A nanobody against an AlpA family phage regulatory protein

The starting design was a nanobody of 116 residues, set against the helices and adjoining loops of an AlpA family phage regulatory protein from Parashewanella spongiae. All structures and changes in binding described here were predicted by computation, and none was checked by measurement.

Target sequence: MTMKQSAIIASMLKKQQPERLIRITEMTVLLGIHRSTLNRRVKRKQFPKPKVGANNRTLGWPVSVYNKWLKQASD

Starting nanobody: QVQLVESGGGLVQPGGRLRLSCAASGFTSSIKLWQWYRQSPGTERELVAAIKRNRSMIDYGDSVKGRFTISRDNAKTTVYLEMNSLKPEDTATYYCSALEGLEKYWGRGTQVTVSS

This is the structural model for those sequences.
């Protein structure tokens, strides 16, 4: 395997790894709020929508989505 | 080294007032979310109040709404909790918490005791 091929493969593997999702339980601990409050904020568009799986089952939030919300400012 | 230091706790009579402060140091970037928690013996730690750096989110626990006010001073890297109309049920150790991202930092706590 050439050095160029190794770099390409490493980049592809890095991009193929799914971004970690912050599950509902972890998000409630981070924000210190009950699940019902978190769900209400998502419904009112006061917090980002999570990724959703089959039958609209909530999977969680990508870490990048959480960090963007956290750092978002109107300063 | 990140540090959070709470102050302003003490003994106060029912109906009284206290102001808690939590000063942060050692952060390499700005704190994005400040939180106050409290815990009484035999209970789980519960959120009292939270505020984002830009104030786009300000939260209070149901039992303290209308009596407590959270605020922050970004220049001093400090969060405050103004506690009014204090009740014996507010007796607890109060903890400051701060988030830069997924990293959550805690202070050592300050005791608030509301008693006759």
């Amino acid at each position: 395997m050439t050095m160029k091929q190794s770099a390409i493969i490493a980049s592809m593997l890095k991009k193929q790894q799914p971004e970690r999702l912050i599950r509902i339980t972890e998000m409630t601990v981070l924000l210190g709020i009950h699940r019902s409050t978190l769900n209400r904020r998502v419904k009112r568009k006061q917090f980002p929508k999570p990724k959703v799986g089959a039958n609209n089952r909530t999977l969680g939030w990508p870490v990048s989505v959480y960090n963007k919300w956290l750092k978002q400012a109107s300063d | 080294q990140v540090q959070l230091v709470e102050s302003g706790g003490g003994l106060v009579q029912p109906g009284g007032r206290l102001r808690l402060s939590c000063a942060a140091s050692g952060f390499t970037s700005s704190i994005k979310l400040w939180q106050w928690y409290r815990q009484s013996p035999g209970t789980e730690r519960e959120l009292v109040a939270a505020i984002k750096r830009n104030r786009s989110m300000i939260d209070y626990g149901d039992s303290v709404k209308g009596r407590f006010t959270i605020s922050r001073d970004n220049a001093k890297t400090t969060v405050y909790l103004e506690m009014n109309s204090l009740k014996p049920e507010d007796t607890a150790t109060y903890y400051c918490s701060a988030l830069e991202g997924l990293e959550k930092y805690w202070g050592r706590g300050t005791q608030v005791t509301v008693s006759s």

With each chain numbered sequentially, the nanobody's CDR1 placed K32 against target L70 and K71, while Q35 hydrogen-bonded to the backbone of target L30 and L31. Framework residues Y37 and L47 rested on target G32. In CDR2, K52 and N54 bonded to the backbone of target W69 and Q72, respectively, and D59 formed a salt bridge with target R41. CDR3 laid L99 on target L30 and L102 on target I22, V63 and Y66, with hydrogen bonds from G101 and K104. Each design was made from, and compared with, the best so far, called the baseline.

The first design combined K32E, K52P, L99N and G101S. Per the model, these replacements probably lowered affinity greatly. No reliable pose emerged, so the fate of individual contacts was unknown. A reversed charge in CDR1, a proline in CDR2 or the loss of a CDR3 leucine could each have contributed.

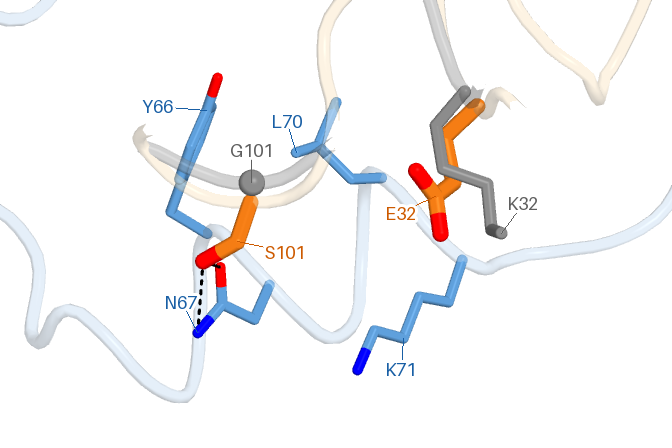
Binder G101S and K32E near target Y66, N67, L70 and K71, with old side chains gray, new ones orange and target residues blue. Only one of the repeated predictions is pictured each time, with dashes for its possible hydrogen bonds; the text follows the consensus of the predictions, so the two can differ.

Relative to the baseline, K32Q with N54S made a better predicted binder. Q32 still lay against target L70 and K71, and S54 kept both the bond to the target Q72 backbone and the contact with A73. Removing a positive charge beside target K71 may have eased repulsion, though neither replacement was tested alone. This design became the baseline.

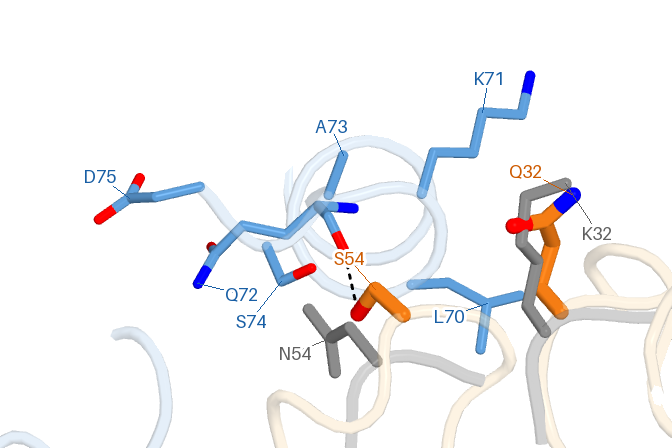
Binder N54S and K32Q beside target L70, K71, Q72 and A73.

In the variant carrying S56D, D59T, G101A and L102T, computed recognition of the target was far poorer. In CDR2, T59 gave up the salt bridge and only grazed target R41, while position 56 remained peripheral. In CDR3, A101 kept the backbone bond to target Y66, and T102 gained a bond to target R20 and contact with L30 but left V63. The new bond apparently could not offset a lost ion pair and a more polar residue on a hydrophobic patch.

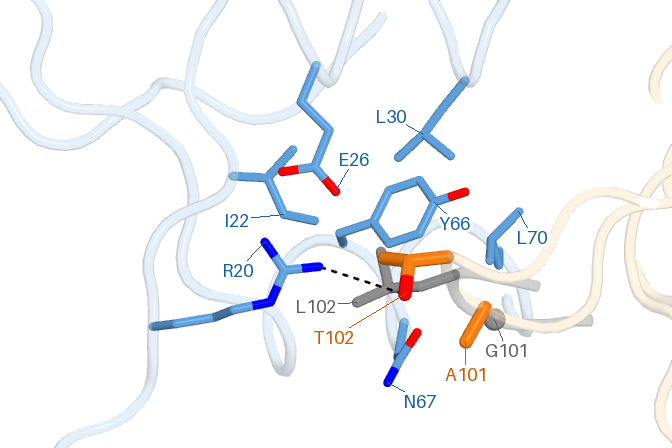
Binder L102T and G101A near target R20, I22, L30 and Y66.

The predicted binding of the K52A and D59F variant fell far short of the baseline. A52 touched target A73 but lost lysine's bond to W69 and its packing on W69 and L70. F59 lay against target R41 without a charge to pair with it. Binder S54 also traded its contacts with target Q72 and A73 for a backbone bond to S74. Removing two polar anchors from CDR2 was the likely cost.

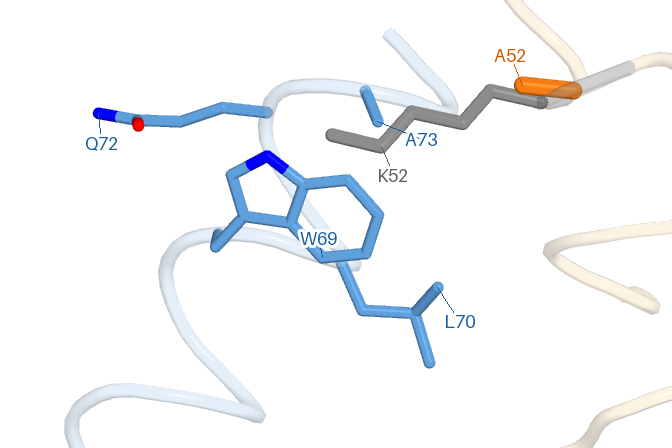
Binder K52A near target W69, L70, Q72 and A73.

Benchmarked against the baseline, the design with Q35I, S54T, L99W and G101W ranked far lower for predicted binding. It could not be placed with confidence. Isoleucine could not supply the bonds from Q35 to the target backbone, and two tryptophans may have crowded CDR3 against target L30 and Y66.

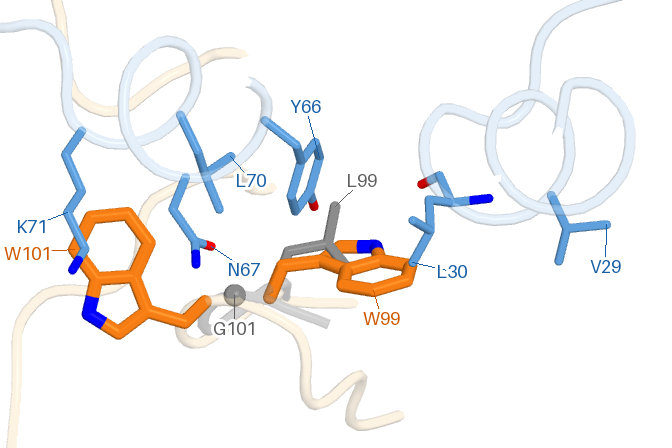
Binder G101W and L99W, laid onto the baseline pose, near target V29, L30, Y66 and N67.

Q32P with K52I probably weakened binding severely, according to the model. P32 kept target L70 but lost K71, and I52 touched target W69 without bonding to it. The pose shifted, bringing binder L33 and M57 into new contacts, while Y37 left target G32 and K104 lost its bond to target L30. The disturbance thus reached well beyond the replaced residues.

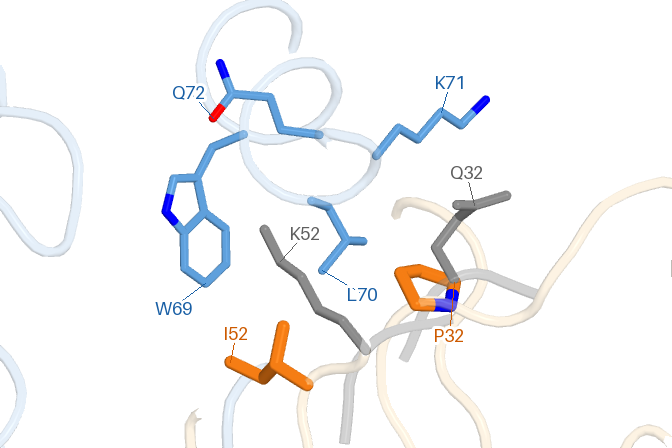
Binder K52I and Q32P beside target W69, L70, K71 and Q72.

L33F and L102K together made a much poorer predicted binder than the baseline. No dependable pose was found. In CDR1, L33 had only brushed target L31 and L70, whereas L102 had sat on target I22, V63 and Y66. Burying a charge on that hydrophobic patch would be costly, although the bulkier F33 may have shared the blame.

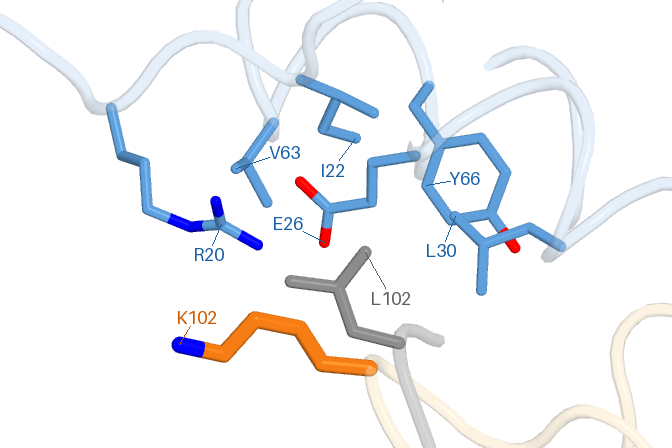
Binder L102K, laid onto the baseline pose, near target I22, V63 and Y66.

With Q35T and G101F, modelled recognition was poorer than in the baseline. The shorter T35 no longer reached the backbone of target L30 and L31. F101 kept its backbone bond and spread over target V63, Y66 and N67, but neighboring binder L102 lost target I22 and V63. The ring seemed to gain its contacts at the leucine's expense.

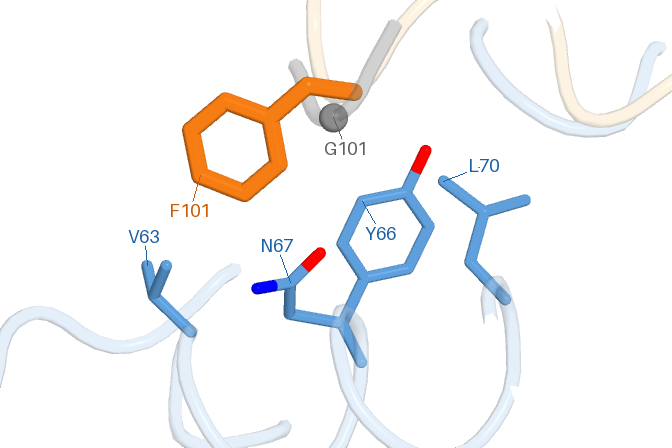
Binder G101F beside target V63, Y66, N67 and L70.

The L33I and K52I variant was expected to underperform the baseline by a wide margin. I33 settled against target L31 and L70, while I52 retained only its packing on target W69. Binder S54 and R55 found new backbone bonds, but Y37 again left target G32 and K104 lost its bond to target L30. The same losses in both K52I designs suggested that the lysine helped seat the whole nanobody.

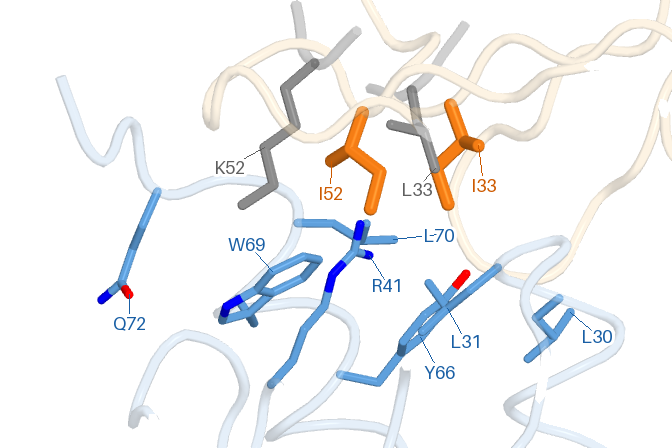
Binder K52I and L33I near target L31, W69, L70 and Q72.

R53K with G101D ranked below the baseline in computed binding. Position 53, in CDR2, had no steady contact before or after. D101 kept the backbone bond to target Y66 and added a salt bridge with K71, and binder S56 gained a bond to target D75. These gains did not explain the decline, though the cost of stripping water from aspartate may have contributed.

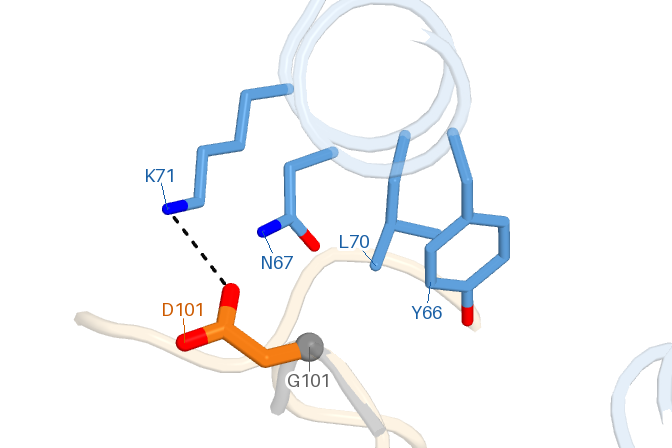
Binder G101D near target Y66, N67, L70 and K71.

Per the model, S54T with L99A probably lowered affinity. T54 kept serine's contacts and added packing on target Q72. A99 lost hold of target L30, which binder L102 now touched, and binder G101 lost its bond to target Y66. Leucine at 99 may therefore have both covered L30 and steadied CDR3.

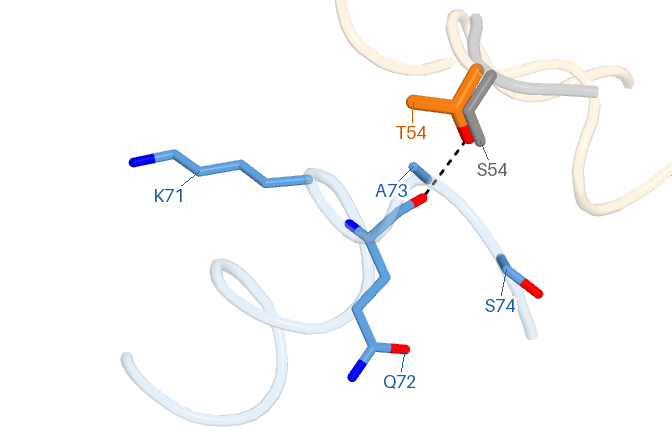
Binder S54T near target K71, Q72, A73 and S74.

Against the baseline, K52H with S54N gave a far weaker predicted binder. Its pose was uncertain. Since the starting design had accommodated N54, suspicion fell on histidine, which lacks the reach and flexibility that let lysine bond to the target W69 backbone.

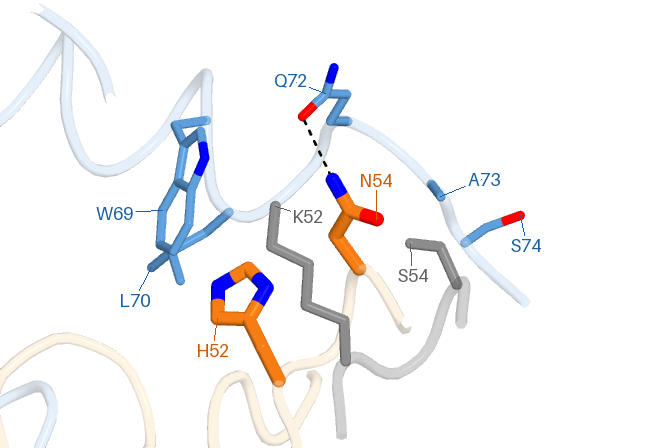
Binder K52H and S54N near target W69, L70, Q72 and A73.

In the L33H and G101I variant, predicted recognition was much poorer. Again no pose could be trusted. A polar ring beside target L31 and L70 might have fitted badly, or branched isoleucine might have strained the CDR3 backbone where it bonded to target Y66.

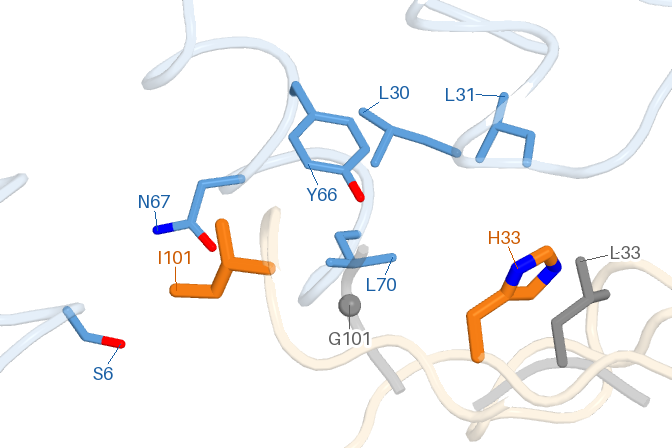
Binder G101I and L33H near target L30, L31, Y66 and L70.

The computed binding of the K52W and G101K variant trailed the baseline badly. W52 covered target L31, W69 and L70 but made no bond to W69, and binder S54 lost target Q72 and A73. K101 kept just the backbone bond to target Y66, bringing a positive charge near target K71. Broader packing, including new contacts from binder L33 and R55, apparently could not replace the lost hydrogen bonds.

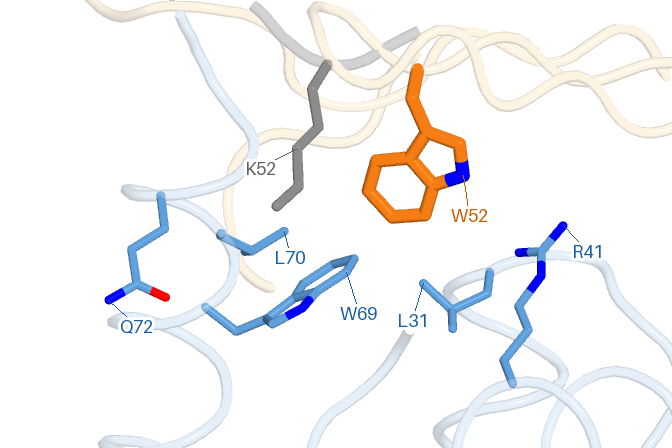
Binder K52W among target L31, R41, W69 and L70.

Benchmarked against the baseline, K52G with D59I ranked far lower for expected binding. The model settled on no credible pose. Neither side chain could reproduce the CDR2 bond to target W69 or the salt bridge with target R41, so the loop had probably lost both anchors.

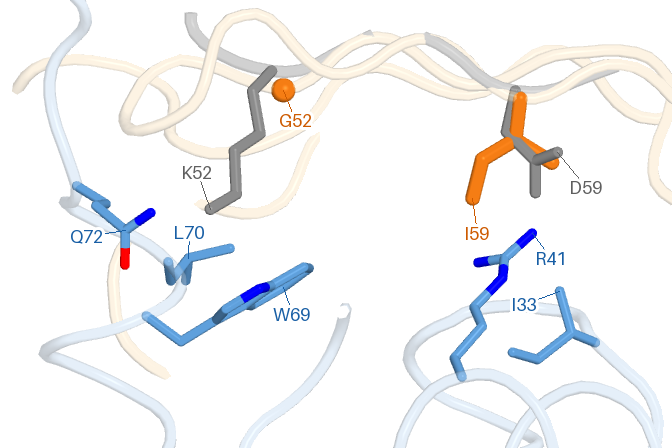
Binder D59I and K52G, laid onto the baseline pose, near target R41, W69 and L70.

G101S with L102V probably raised affinity, the model indicated. S101 kept the backbone bond to target Y66 and added a hydrogen bond to N67, while V102 preserved the contacts with target I22, V63 and Y66. Serine seemed small enough to add a bond without displacing its neighbor, which suggested that the other replacements had undone the first design. This design became the baseline.

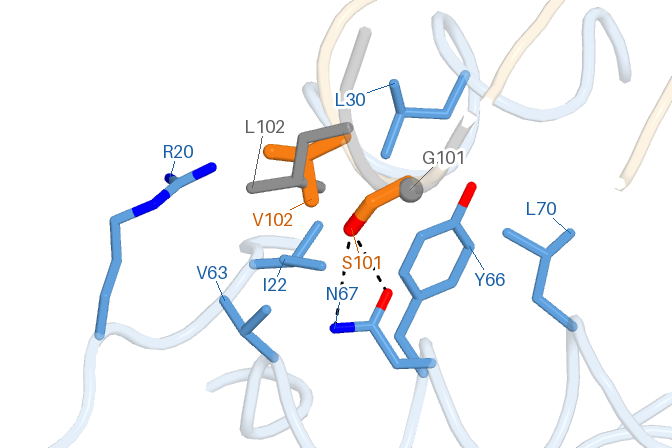
Binder L102V and G101S beside target I22, V63, Y66 and N67.

Relative to that baseline, R55G, S56R, M57I and V102L made a better predicted binder. In CDR2, position 55 still had no steady contact, and R56 lay against target S74 as serine had. I57 gave up methionine's contact with target W69, which binder I58 took over. The restored L102 touched the same three residues as valine. A resettled CDR2 or fuller hydrophobic packing could have helped, but the contacts did not single out a cause. These replacements were kept.

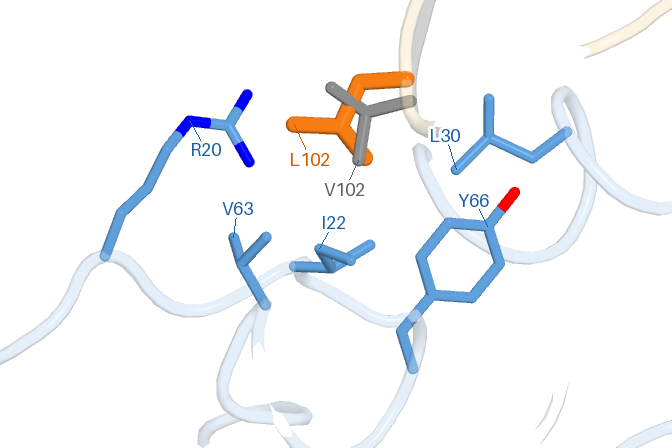
Binder V102L against target I22, V63 and Y66.

That design was the best overall, with a confidently modelled interface and far better predicted binding than the start. It carried K32Q, N54S, R55G, S56R, M57I and G101S, and its K52 bonded to the backbone of both target W69 and Q72.

Final nanobody: QVQLVESGGGLVQPGGRLRLSCAASGFTSSIQLWQWYRQSPGTERELVAAIKRSGRIIDYGDSVKGRFTISRDNAKTTVYLEMNSLKPEDTATYYCSALESLEKYWGRGTQVTVSS

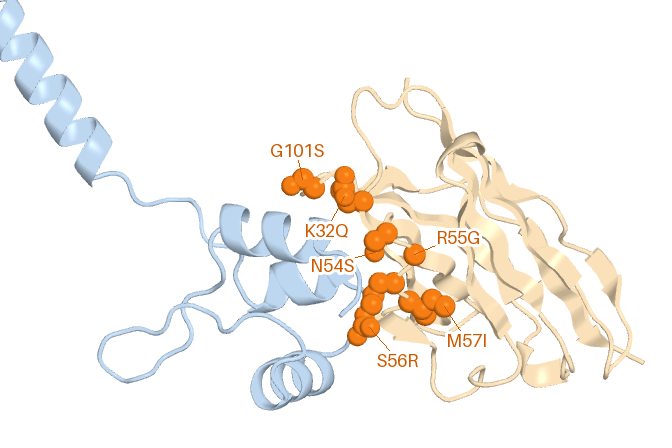
The final complex, with the target pale blue, the binder pale orange and side chains that differ from the start as orange spheres.

The predictions favored a binder that bonded to the target's exposed backbone and covered its hydrophobic patches with aliphatic side chains. They favored lysine at 52 for target W69 and Q72, glutamine at 35 for target L30 and L31, and aspartate at 59 for target R41. Every design replacing one of these fared worse, although always alongside other changes. Leucine suited 99, over target L30, and leucine or valine suited 102, over target I22, V63 and Y66. The best design also kept Y37 and L47 on target G32 and K104 on the backbone of target V29 and L30.

Around this core, the predictions favored neutral polar residues: glutamine at 32, beside target K71, and serine at 54 and at 101, where it could reach target N67. Positions 55 to 57 had room for change. They weighed against bulk or charge at 101, polar residues at 102, and trading an anchoring hydrogen bond or salt bridge for extra packing.